# Nanobody variants against the GntR-family regulator YhcF

The target is YhcF, a GntR-family DNA-binding transcriptional regulator from Bacteroidota.

Target sequence: MLFTSDKAIYLQIKELVMEKILLEEWLPDTKLPSVRDFGAEIEVNPNTVMRAYDILQQDQIIYNKRGVGFFVSPEARALAQQEKKKEFIETELPTFFKTMHLLKMEINEIINLYNDYKS

Starting nanobody sequence: EVQLLESGGGEVQPGGSLRLSCAASGFTVSTSRMSWYRQAPGKQREWVSTIFPNGNTFYAESVKGRFTISRDNAKNTLYLQMSSLRAEDTAVYYCAKFETTEGPGGDIGGSFLYWGQGTLVTVKP

Predicted complex (target, then binder):
Amino acid sequence: MLFTSDKAIYLQIKELVMEKILLEEWLPDTKLPSVRDFGAEIEVNPNTVMRAYDILQQDQIIYNKRGVGFFVSPEARALAQQEKKKEFIETELPTFFKTMHLLKMEINEIINLYNDYKS
Amino acid sequence: EVQLLESGGGEVQPGGSLRLSCAASGFTVSTSRMSWYRQAPGKQREWVSTIFPNGNTFYAESVKGRFTISRDNAKNTLYLQMSSLRAEDTAVYYCAKFETTEGPGGDIGGSFLYWGQGTLVTVKP
């Protein structure tokens, strides 16, 4: 996995975990890789992975069973969707609309493009 | 000591409604992450719904729009209002309290669920 330099590594790990949950690659109440195993897999210090797991646990996206490991919360996909939707609406969508306005694009053009994309 | 006592189960016709209750003692429902789970015969226990301390609610896709989780803080009681019931909703329904324990070094440790005894909901074919 390739990390970018514009965001802390542990936040990028958090985003990777949320993406796996959103894509249903990691399912509710299933076990995550251990901090050590995941660190080895993505070539990151286990302490950095643990920091990401701590944030995910504070956000209730994952939970820990003492002596067993970390698991995907039953609410995880809904929580991750809510966070990604908020981020999209607040940060990406305004820039998108500004570009549409500058290019004099009408909303009907976007409706058609979106309908083509989802088909 | 944490205790959870479910009630309100029974037999109902398809399309019918039931309200499940979970009387709690030994902790405060309004400040806890509270959930409903269910287990149909021969299947694994599955998550149904959660209400968080801040009041946010979440639902499994199979019940969204038909079930409503709520609480009564004065009665320290969790509820599940079920409507438009279907045969596949037949299960033993469990109330659960999520608990987080302190880990080594004072950080986040283990989590676990306290469970009630369950209440049976049967939706006739």

None of these binders has been made or assayed; all structures and binding outcomes are computed predictions.

## CDR3 around target Gln57 and Arg66

Round 1 makes the replacements I108L/G110N in CDR3, where Ile108 rests against target Gln57 and Gly110 only grazes target Asn64 and Arg66. Under I108L/G110N, predicted affinity moves upward, and this variant becomes the incumbent, the design that later edits build on. Leu108 lies against the target's hydrophobic Met50 and Phe70, while Asn110 contacts target Arg66 and hydrogen-bonds to its backbone. Either change could account for the gain.

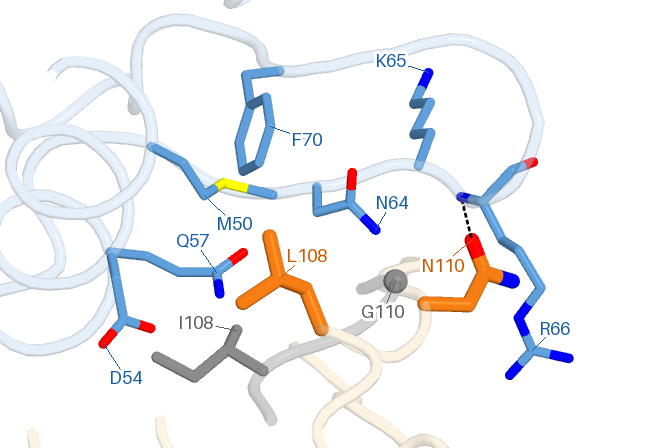
I108L/G110N near target Met50, Gln57, Arg66 and Phe70, with old side chains gray, new ones orange and target residues blue. In every panel, a dashed line is a polar contact in that particular model; a bond that most other predictions lack is treated as absent in the text.

Round 2 tries L108T/G109Y, changing the leucine on target Met50 and Phe70 and a glycine whose backbone hydrogen-bonds to target Asn64. This form is predicted to grip the target about as tightly, so the incumbent stays. Thr108 merely brushes target Asn64 and Arg66, and Tyr109 keeps the backbone bond. The leucine's packing may be dispensable, or the two replacements may offset each other.

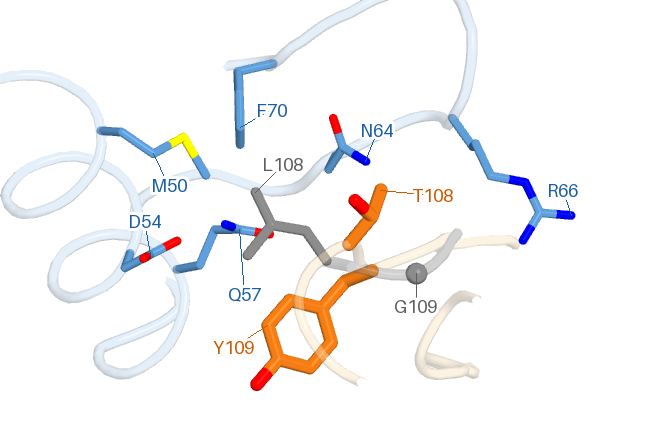
L108T/G109Y with target Met50, Asn64, Arg66 and Phe70.

## Around target Tyr63 and the Glu75 helix

Round 3 pairs F52P/S111G. In CDR2, Phe52 leans on target Gln60 and Glu75; in CDR3, Ser111 touches target Tyr63 and hydrogen-bonds with the backbone of target Asn64. The pair makes for a worse predicted binder and is dropped. No reliable pose emerges, so lost aromatic packing and a looser CDR3 are only possible explanations.

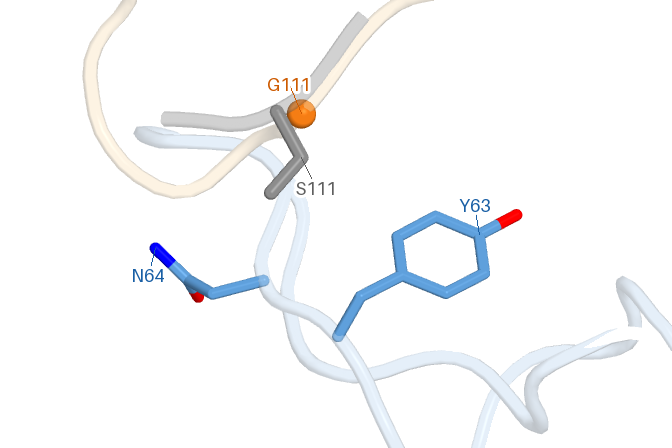
S111G laid onto the earlier design's pose, beside target Tyr63 and Asn64.

Round 4 tests F58Q in CDR2, where the ring covers Ala78, Leu79 and Gln82 on a target helix. In the predictions, F58Q appears to compromise binding, and Phe58 stays. The variant cannot be placed with confidence, but a polar amide probably suits the nonpolar alanine and leucine poorly.

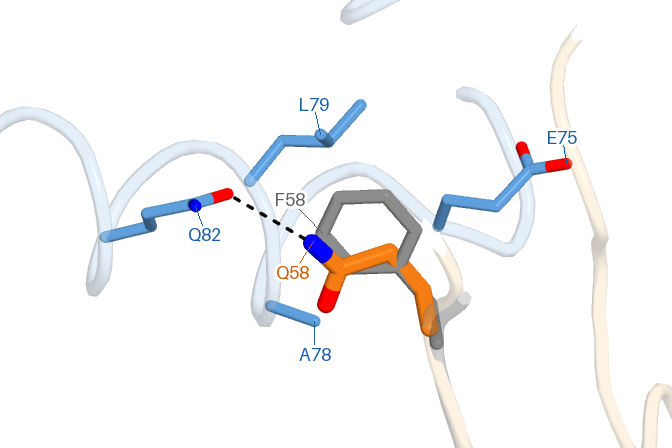
F58Q with target Glu75, Ala78, Leu79 and Gln82.

Round 5 combines R33M/S111Y. Arg33 in CDR1 forms a salt bridge with target Glu75, and Ser111 sits along the target strand at Tyr63 and Asn64. Under this pair, computed affinity moves sharply downward, and the incumbent stands. The binding geometry is uncertain. Methionine cannot form the salt bridge and tyrosine may crowd the strand, but their effects cannot be separated.

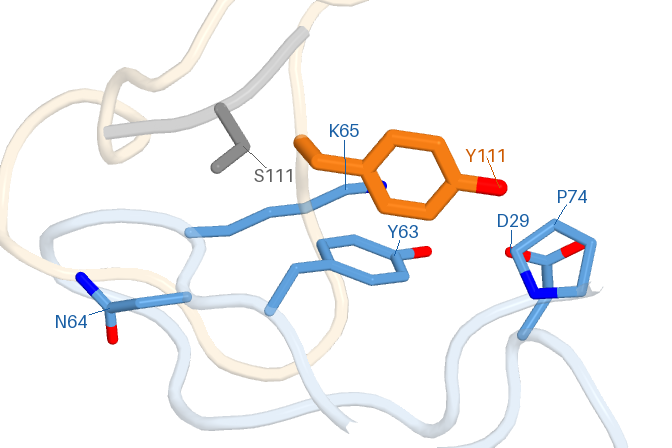
S111Y laid onto the earlier design's pose, near target Tyr63, Asn64, Lys65 and Pro74.

## The target's Tyr63 to Arg66 stretch and its surroundings

Round 6 makes N110Q, lengthening the side chain that touches target Arg66 and bonds to its backbone. The N110Q form is expected to grip less tightly and is set aside. Gln110 still touches that arginine but loses the hydrogen bond, and binder Phe58 loses contact with target Gln82. The extra methylene likely carries the amide out of bonding position.

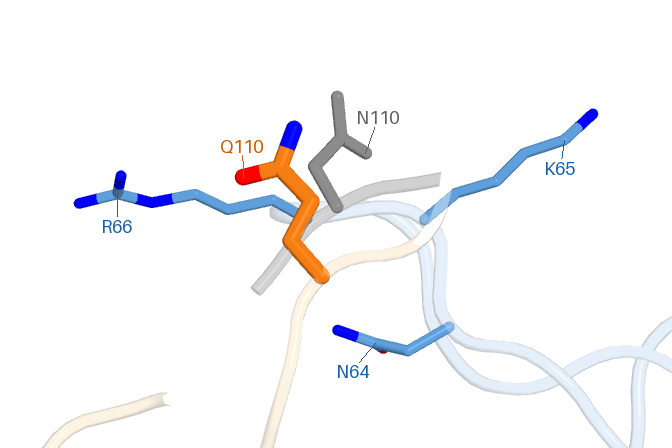
N110Q with target Asn64, Lys65 and Arg66.

Round 7 applies F98D/S111W to two CDR3 residues that contact target Tyr63, the serine also bonding to target Asn64. The result is a far worse binder in the modelling, and neither replacement is kept. With no dependable pose, the cause is conjecture: aspartate puts charge where an aromatic ring was, and tryptophan may be too large beside the strand.

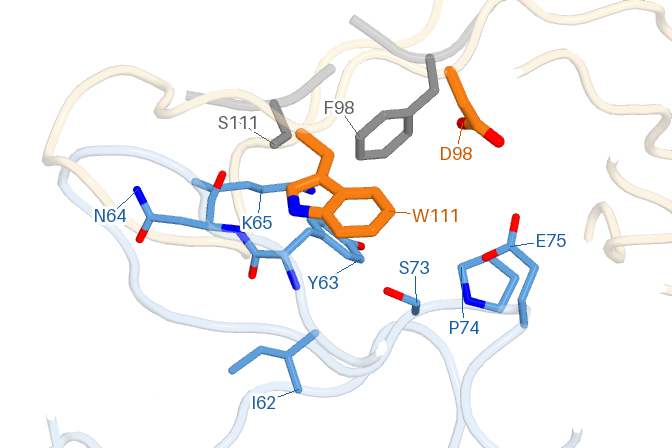
F98D/S111W laid onto the earlier design's pose, near target Tyr63, Asn64, Pro74 and Glu75.

Round 8 tries R33N/F98M, changing the binder's partners for target Glu75 and Tyr63. The pair appears to compromise predicted binding severely and is discarded. Again the pose is unresolved. Both variants lacking Arg33 fare very badly, which suggests that its salt bridge matters, though each carries a second replacement.

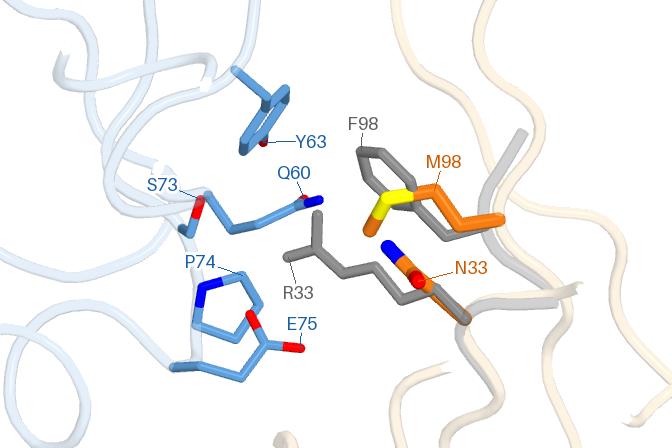
R33N/F98M laid onto the earlier design's pose, near target Gln60, Tyr63 and Glu75.

Round 9 introduces D107R/G109E in CDR3. Asp107 makes only glancing contact with target Arg66, and Gly109 bonds through its backbone to target Asn64. Under D107R/G109E, modelled affinity rises, giving a new incumbent. Arg107 rests on target Met50 and forms a salt bridge with target Asp54. Glu109 keeps the backbone bond and adds packing and a salt bridge with target Arg66. Binder Leu108 leaves target Met50 and Phe70 and gains a backbone hydrogen bond to target Gln57. Charge complementarity is the likely benefit, though neither bridge is tested alone.

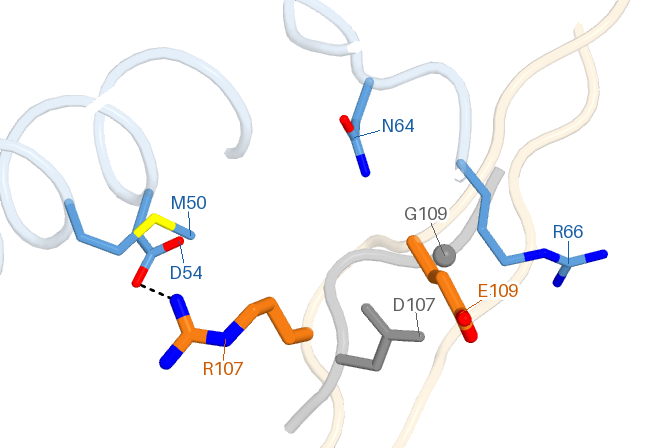
D107R/G109E with target Met50, Asp54, Asn64 and Arg66.

## CDR1 and CDR2 at target Glu75

Round 10 makes F52I alone, replacing the ring that lies on target Gln60 and Glu75. The F52I form is predicted to grip far less tightly, so Phe52 remains. No trustworthy pose is available, but isoleucine is also hydrophobic, so the ring's size or flat shape is probably what counts.

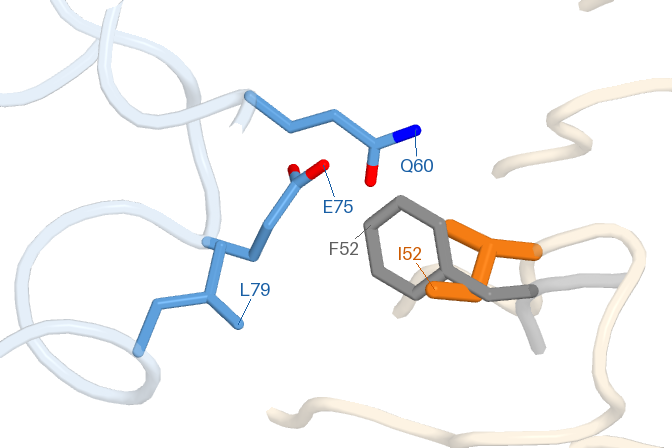
F52I with target Gln60, Glu75 and Leu79.

Round 11 tests S35K in CDR1, where the serine scarcely reaches target Glu75. S35K makes for a worse predicted binder and is not retained. Lys35 does form a salt bridge with that glutamate, so the contacts do not explain the loss. One possibility is the cost of fitting another positive charge where binder Arg33 already engages the same acid.

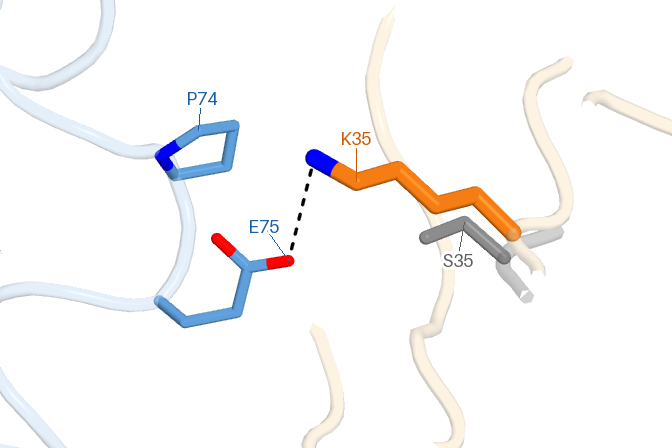
S35K with target Pro74 and Glu75.

Round 12 returns to the ring over target Gln60 and Glu75 with F52L. By computation, it appears to compromise binding heavily, and the incumbent holds. This variant also lacks a well-defined pose. Since leucine fares like isoleucine, the missing ring is a likelier cause than where the side chain branches.

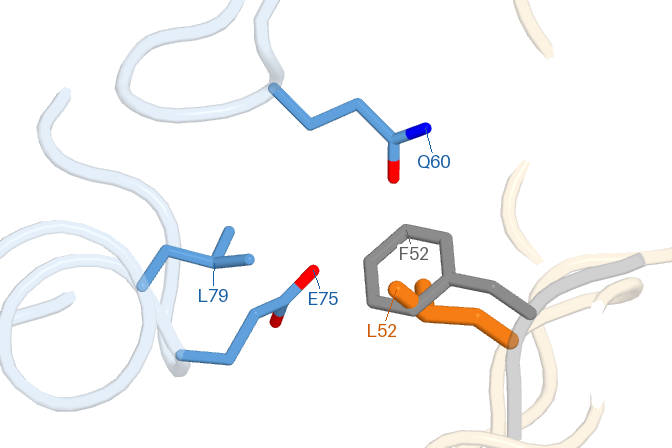
F52L with target Gln60, Glu75 and Leu79.

## CDR3 at target Gln57

Round 13 combines E102R/L108T in CDR3. Glu102 has no persistent target contact, while Leu108 touches target Gln57 and bonds to it through the binder backbone. Under this pair, predicted affinity hardly moves, and the incumbent is unchanged. Arg102 finds no steady partner either. Thr108 keeps the packing without the bond, and binder Ser111 gains a hydrogen bond to the backbone of target Asn64. Both edited positions seem fairly tolerant.

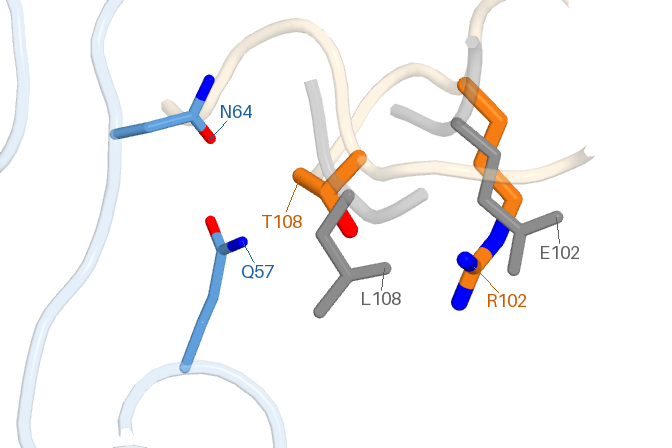
E102R/L108T with target Gln57 and Asn64.

## CDR2 along the target helix to Gln82

Round 14 makes F58V, where the ring spans target Glu75, Ala78, Leu79 and Gln82. The F58V form is modelled as gripping more tightly and becomes the incumbent. Val58 keeps the contacts other than target Gln82, which now hydrogen-bonds with binder Asn56 and the backbone of binder Thr57. Binder Phe52 also reaches target Leu79. A smaller side chain that stays nonpolar, unlike the earlier glutamine, may let CDR2 settle closer to the helix.

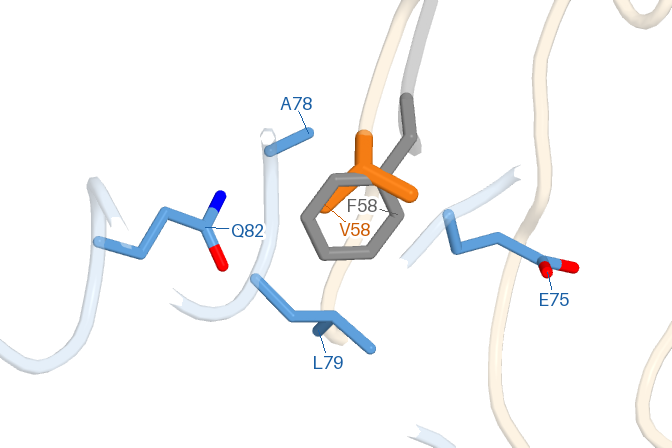
F58V with target Glu75, Ala78, Leu79 and Gln82.

Round 15 tries N56Y at the CDR2 asparagine that bonds to target Gln82. N56Y makes for a worse binder by prediction, and Asn56 stays. Tyr56 still bonds to target Gln82 and adds packing against it and target Leu79, so the contacts leave the decline unexplained.

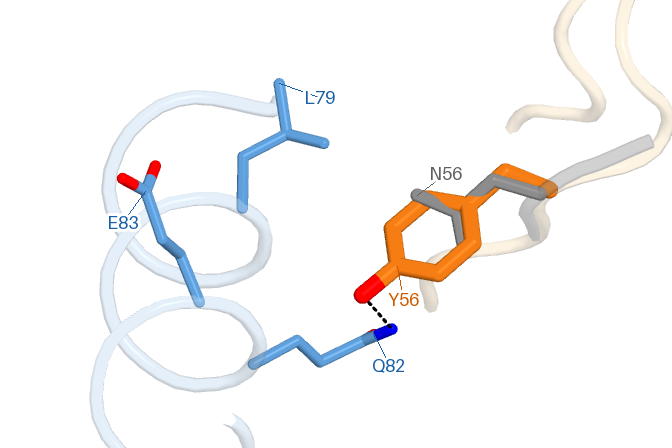
N56Y with target Leu79, Gln82 and Glu83.

Round 16 pairs V58L/L108T. Val58 sits on target Glu75, Ala78 and Leu79, and Leu108 on target Gln57. The pair appears to weaken computed binding and is dropped. Both new residues keep those contacts, but binder Thr57 loses its backbone bond to target Gln82. Because L108T features in two neutral rounds, suspicion falls on the larger Leu58 holding CDR2 away, although it is not tested alone.

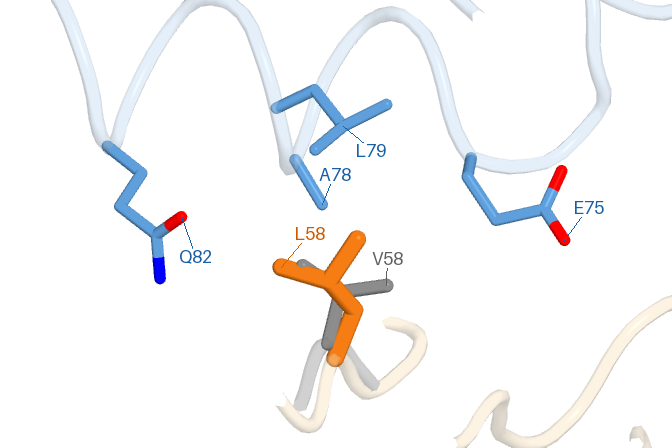
V58L with target Glu75, Ala78, Leu79 and Gln82.

## The whole interface

The best design overall is the round 14 incumbent, carrying F58V/D107R/I108L/G109E/G110N. It is predicted to bind far better than the start, with moderate confidence in the modelled interface.

Final sequence: EVQLLESGGGEVQPGGSLRLSCAASGFTVSTSRMSWYRQAPGKQREWVSTIFPNGNTVYAESVKGRFTISRDNAKNTLYLQMSSLRAEDTAVYYCAKFETTEGPGGRLENSFLYWGQGTLVTVKP

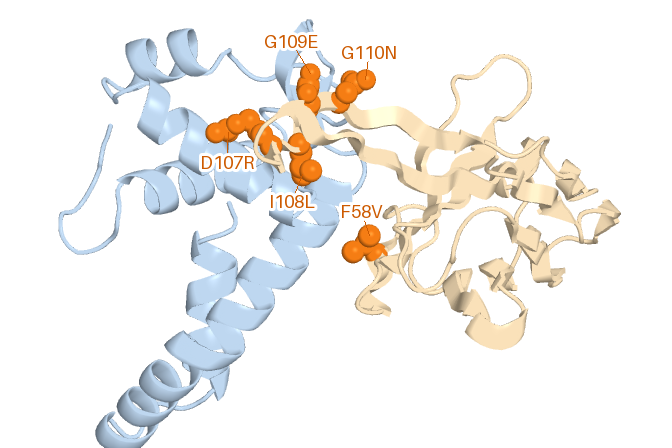
The final complex, with the target pale blue, the binder pale orange and side chains that differ from the start as orange spheres.

Around the target's Glu75 helix, the predictions favor a binder with aromatic Phe52, small nonpolar Val58, and Asn56 bonding to target Gln82 alongside the Thr57 backbone. Binder Arg33 supplies the countercharge to target Glu75, which also contacts the binder's Trp47 and Thr50, neither of them varied here.

In CDR3, they favor positive Arg107 facing target Asp54 together with negative Glu109 facing target Arg66. The binder's short Asn110 amide and small Ser111 suit the target backbone from Asn64 to Arg66, while positions 102 and 108 look more permissive.

The predictions disfavor aliphatic residues at binder position 52, glutamine at 58 or 110, lysine at 35, tyrosine at 56 and probably leucine at 58. Replacing Arg33, Phe98 or Ser111 also looks risky, though that evidence comes only from paired replacements.